# Nanobody substitutions against a Thorarchaeota lipoate–protein ligase

The target is lipoate–protein ligase from a Thorarchaeota archaeon, possibly one domain of it.

Target sequence: MRHNAVEFPEVGIVHKSSYKVPGGKLIKVSLEVEDRQISRILITGDFFIHPESTLPEIEENLIGCTLDKDEITEVIQSSLDARNAYPVGFTASDMAHAILKAFD

Starting nanobody, numbered sequentially: QVQLQESGGGLVQAGGSLRLSCAASERLDNINKIGWFRQAPGREREFLAQIRLGLDLTYYAESVKDRTTISRDNAKNTVYLEMNNLNADDTGIYFCAARLRGDRYRRPPYDYWGQGTQVTVSS

All structures and binding outcomes here are computed predictions, not measurements.

## CDR2 and CDR1 at the target's Ile63 loop

The first mutant, R52H+L55S+R99Y, has weaker predicted binding than the starting nanobody, which remains the template. Binder Arg52 originally hydrogen-bonds to the backbone of target Asn61 and Ile63 and pairs with Glu71. Binder Leu55 rests on target Asn61 and Ser78, and binder Arg99 on target Ile63. The mutant cannot be placed reliably, so no single substitution can be blamed.

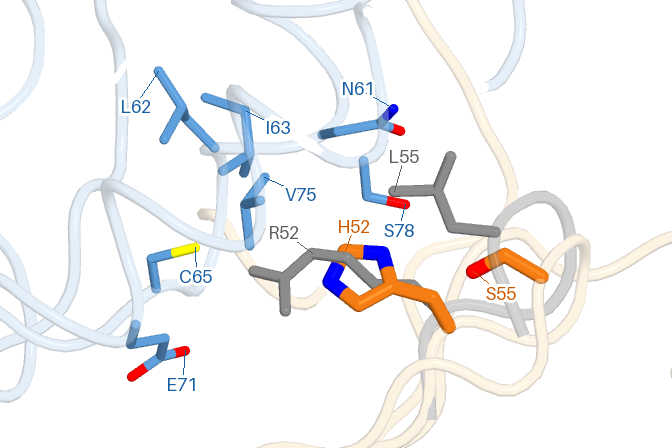
R52H and L55S near target Asn61, Glu71 and Ser78, with old side chains gray, new ones orange and target residues blue. Dashes in these pictures mark polar contacts in a single prediction; the text goes by what most predictions agree on, which may be fewer bonds.

With I31F+K33L, predicted binding is much stronger, and this mutant becomes the template. Binder position 31 makes no persistent contact either way. Binder Leu33 gives up lysine's hydrogen bond to the target's Ile63 backbone and only grazes Ile63 and Gly64. Elsewhere, binder Gln50 reaches target Gln37 and binder Leu57 reaches target Ser78, while binder Asn32 releases target Asn61. An uncharged side chain may let the loop seat better, but the two substitutions are never separated.

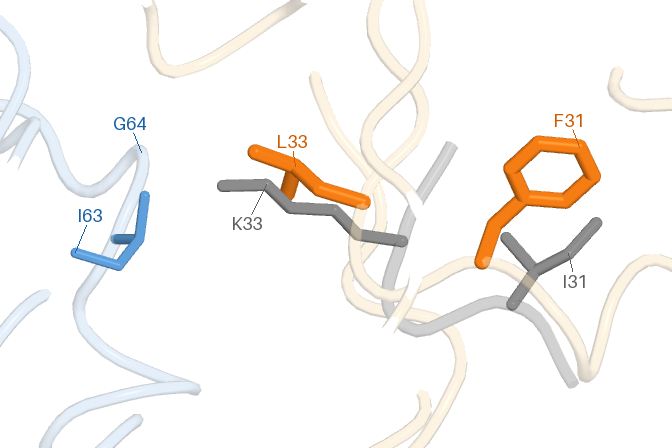
K33L and I31F, with target Ile63 and Gly64.

## CDR3 along the target's strands

R104L+R106L+R107P is computed to be unfavorable. These binder arginines only brush the target around Ser39 and Arg40, and their replacements find no lasting partner. Such light contacts explain little, though binder Leu57 also slips off target Ser78.

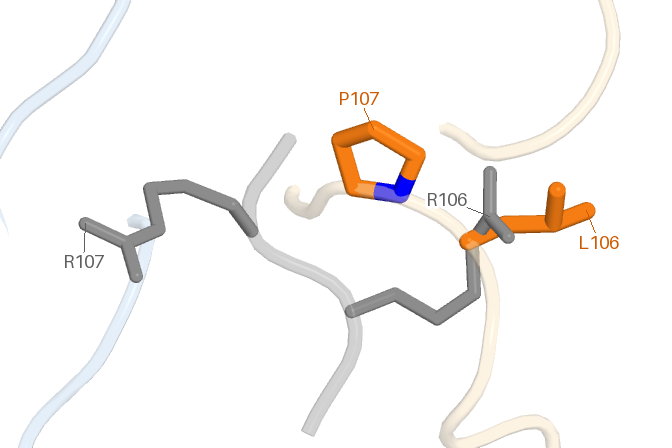
R106L and R107P, with the old binder laid onto the new pose and no target residue near enough to draw.

Y105D leaves predicted binding about the same and is not kept. Binder Tyr105's backbone hydrogen bond to target Arg40 disappears, as does the salt bridge from framework Arg45 to target Asp35, suggesting that neither is essential.

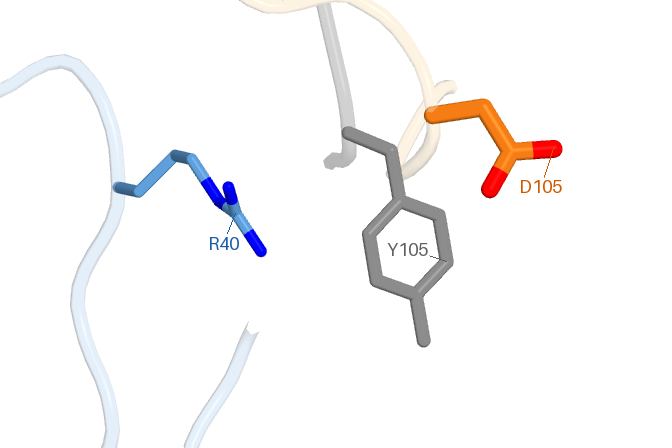
Y105D beside target Arg40.

## CDR2 and CDR3 against the target's helices

Predicted binding is far weaker for L55R+D103R+P109E, which has no dependable docked structure. In the template, binder Leu55 lies against target Asn61, Val75 and Ser78, binder Asp103 skims target Glu60, and binder Pro109 sits on target Glu34, Gln37 and Ser39. Charges may suit neither packing site, particularly a glutamate facing target Glu34.

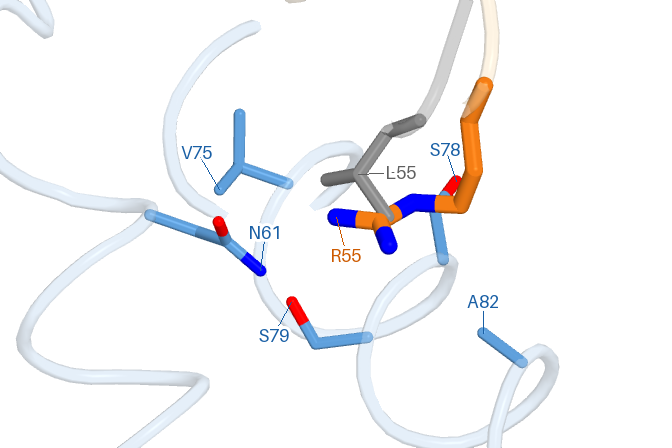
L55R laid onto the template's pose, near target Asn61, Val75 and Ser78.

L57F+R99G weakens predicted binding. Binder Phe57 still covers target Glu74 and Val75 but misses Ser78, while binder Gly99 has no side chain to lay on target Ile63. Binder Gln50 also loses target Gln37. New contacts from binder Tyr59 and Arg104 apparently fail to compensate.

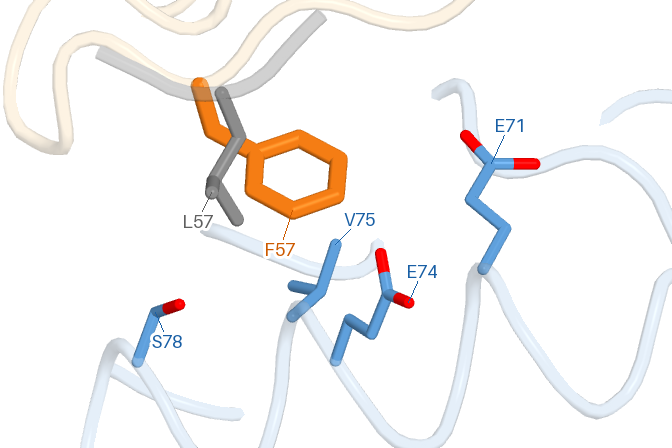
L57F against target Glu74, Val75 and Ser78.

R52S+G102L+R104H is computed to be strongly unfavorable, and no convincing complex emerges. Serine is probably too short to reach target Glu71 and Val75 as binder Arg52 does. Leucine could also distort the turn where binder Gly102's backbone bonds to target Glu60. Binder Arg104 has only a glancing contact with target Arg40 to lose.

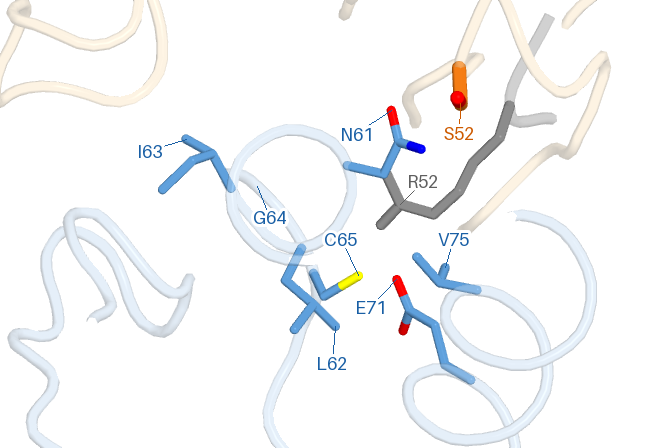
R52S among target Asn61, Ile63, Glu71 and Val75.

For L55I+G102P, predicted binding is weaker. Binder Ile55 retains target Asn61 but loses Val75 and Ser78, so branching nearer the backbone may fit this helix poorly. Binder Pro102 touches target Glu60 but lacks glycine's amide hydrogen, and the hydrogen bond is gone. Binder Leu57 and Tyr59 lose some packing too.

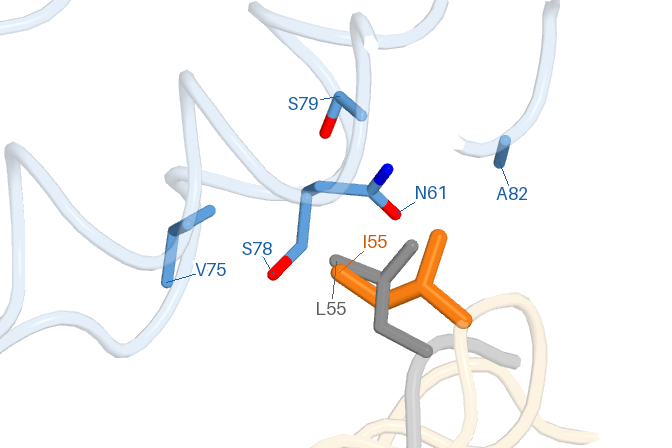
L55I near target Asn61, Val75 and Ser78.

L57P alone makes predicted binding much weaker. Binder Leu57 spans target Glu74, Val75 and Ser78, whereas the mutant has no trustworthy placement. Proline likely removes that nonpolar cover and may also bend the CDR2 backbone.

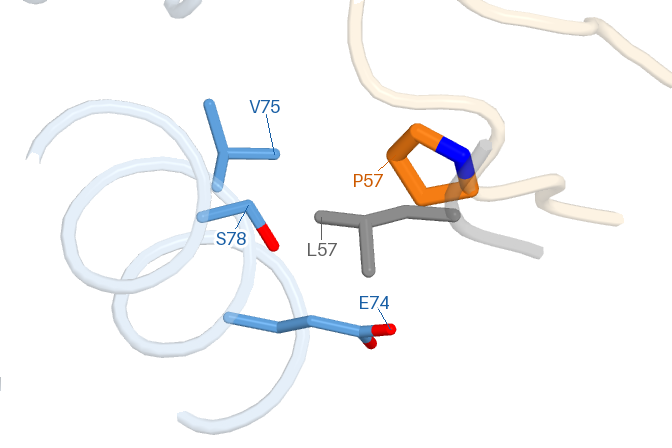
L57P facing target Glu74, Val75 and Ser78.

## CDR3 near target Glu34 and Gln37

R107K makes no appreciable difference to predicted binding, and the template stands. Binder Lys107 replaces arginine's faint contacts with a salt bridge to target Glu32. Such peripheral ion pairs often contribute little, because water competes for both charges.

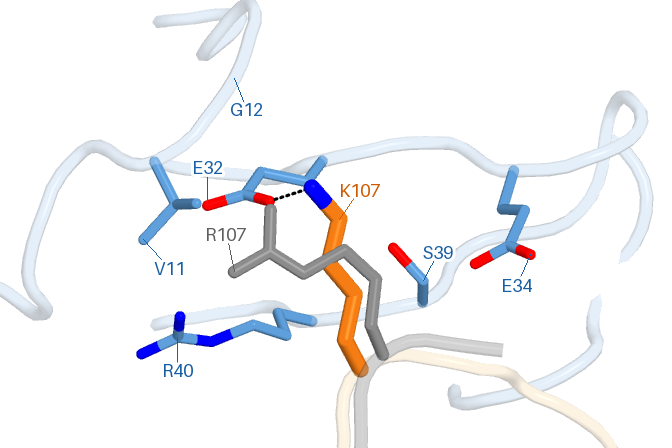
R107K with target Glu32, Glu34, Ser39 and Arg40.

Y110W is computed to be favorable and joins the template. Binder Tyr110 hardly reaches target Gln37, whereas tryptophan hydrogen-bonds to it. The larger ring, with its NH donor, plausibly suits this strand's amide side chain. Binder Pro108 also settles onto target Ser39, although binder Tyr59 loses its hydrogen bond to target Thr66.

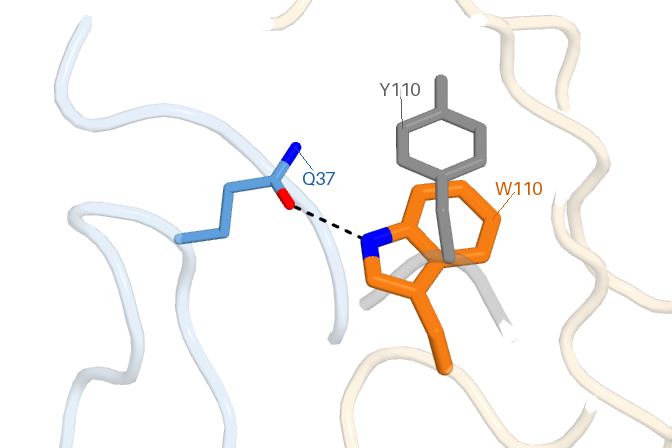
Y110W beside target Gln37.

## CDR2 near target Glu71 and Glu74

Q50D+L57Q+Y105N gives weaker predicted binding than the new template. Binder Gln50 hydrogen-bonds to target Gln37, Glu71 and the Gly64 backbone. Aspartate loses this network and puts a negative charge beside target Glu71, a likely cost. Binder Gln57 adds hydrogen bonds to target Glu74 and Ser78 without rescuing the combination, and binder position 105 stays unengaged.

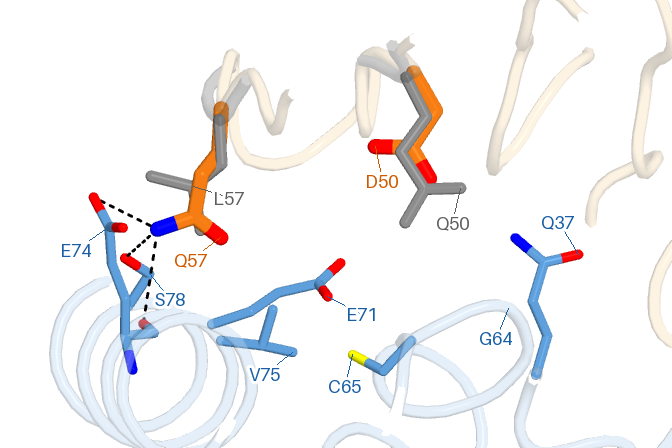
L57Q and Q50D with target Gln37, Glu71, Glu74 and Ser78.

## CDR3 around target Ser39

With P108S, predicted binding is essentially unchanged, so proline stays. Binder Ser108 sits more loosely on target Ser39. Binder Asn32 and Gly102 gain hydrogen bonds to target Glu60 as binder Arg99 loses its salt bridge there, perhaps an even exchange.

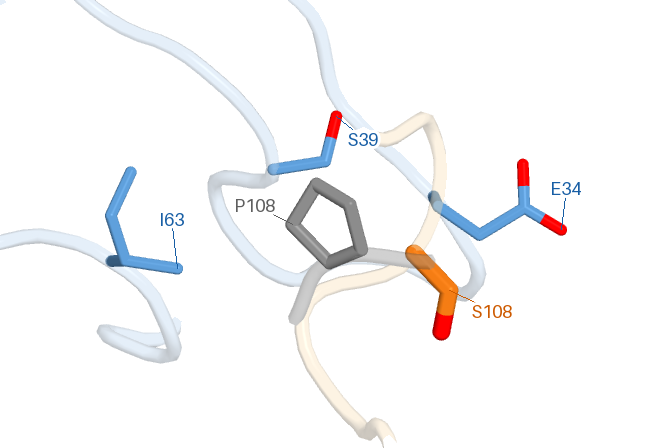
P108S near target Glu34, Ser39 and Ile63.

Y105D+R107P+P108S is computed to be neutral and is not adopted. Binder Asp105 pairs with target Arg40, binder Ser108 hydrogen-bonds to target Glu34, and binder Pro107 lightly meets both. Extra polar contacts along this edge again seem to buy little.

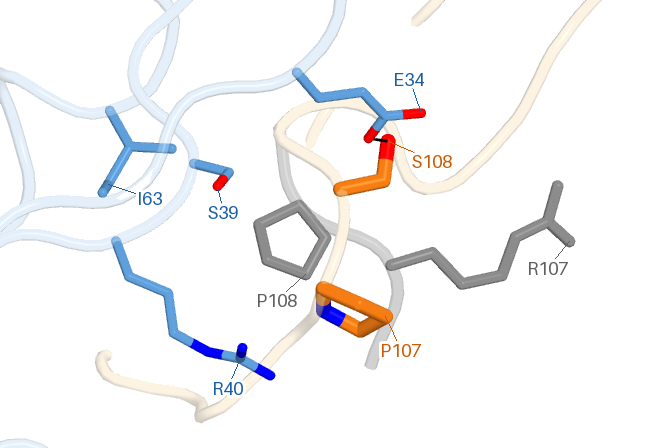
P108S and R107P by target Glu34, Ser39 and Arg40.

L57V+R99Y+P109V comes out weaker in predicted binding. The shorter binder Val57 keeps target Glu74 but loses Val75 and Ser78. Binder Tyr99 stays on target Ile63 and trades a salt bridge with Glu60 for a hydrogen bond. Binder Val109 keeps target Ser39 and bonds to Glu34 through its own backbone. Lost helix packing is a plausible cause, though not an isolated one.

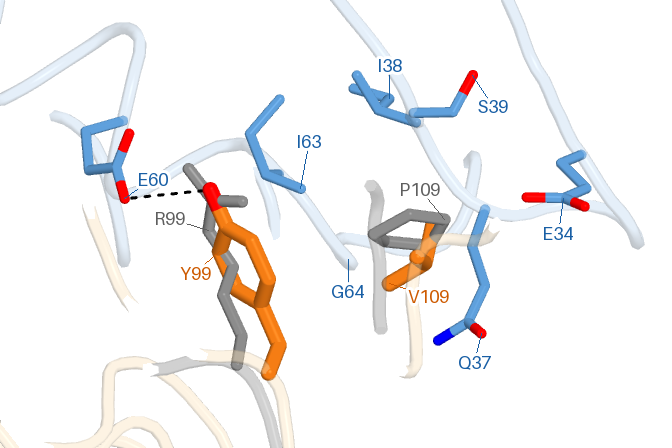
P109V and R99Y with target Glu34, Ser39, Glu60 and Ile63.

## CDR2 between target Thr66 and Val75

R52Y+Y59H+Y105D strengthens predicted binding and becomes the template. Binder Tyr52 forgoes arginine's salt bridge and its bonds to the target backbone, but hydrogen-bonds to target Glu71 and lies against Glu71 and Val75. Binder His59 preserves packing on target Thr66, Asp68 and Glu71 while adding hydrogen bonds to Thr66 and Glu71. Binder Leu55 regains target Val75, and binder Gly102 its bond to target Glu60. Binder Asp105 has no stable contact and is neutral alone on an earlier template, so the gain probably comes from CDR2.

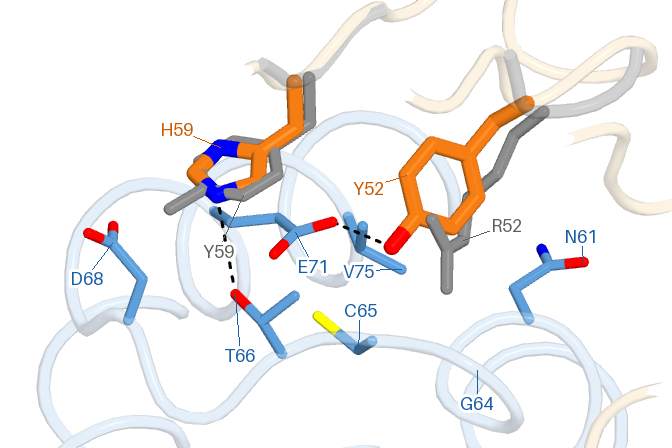
R52Y and Y59H against target Thr66, Asp68, Glu71 and Val75.

## The whole interface

The best design carries I31F+K33L+R52Y+Y59H+Y105D+Y110W. Its interface is confidently modelled, and its predicted binding is much stronger than the starting nanobody's.

Final sequence: QVQLQESGGGLVQAGGSLRLSCAASERLDNFNLIGWFRQAPGREREFLAQIYLGLDLTHYAESVKDRTTISRDNAKNTVYLEMNNLNADDTGIYFCAARLRGDRDRRPPWDYWGQGTQVTVSS

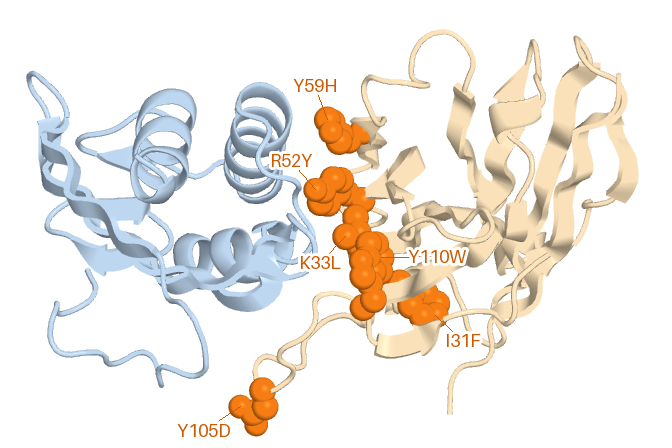
The final complex, with the target pale blue, the binder pale orange and the substituted side chains as orange spheres.

The predictions favor a binder whose CDR2 combines nonpolar packing with hydrogen bonding. Leucines at binder positions 55 and 57 cover the target helix around Val75 and Ser78, while binder Gln50, Tyr52 and His59 surround target Glu71 with hydrogen bonds. A salt bridge to that glutamate appears unnecessary.

Around this core, they favor binder Trp110 on target Gln37 and the Phe31/Leu33 pair in CDR1, with the leucine against target Gly64. Binder Arg99 and Pro109 pack on target Ile63, and binder Gly102 offers its backbone to target Glu60, although these positions are only varied in combinations.

The clearest thing to avoid is proline at binder position 57. Combined mutants also argue against an acid at 50, serine or histidine at 52, charges at 55 or 109, and replacing Gly102. Added polar contacts from binder positions 105, 107 and 108 bring little predicted benefit.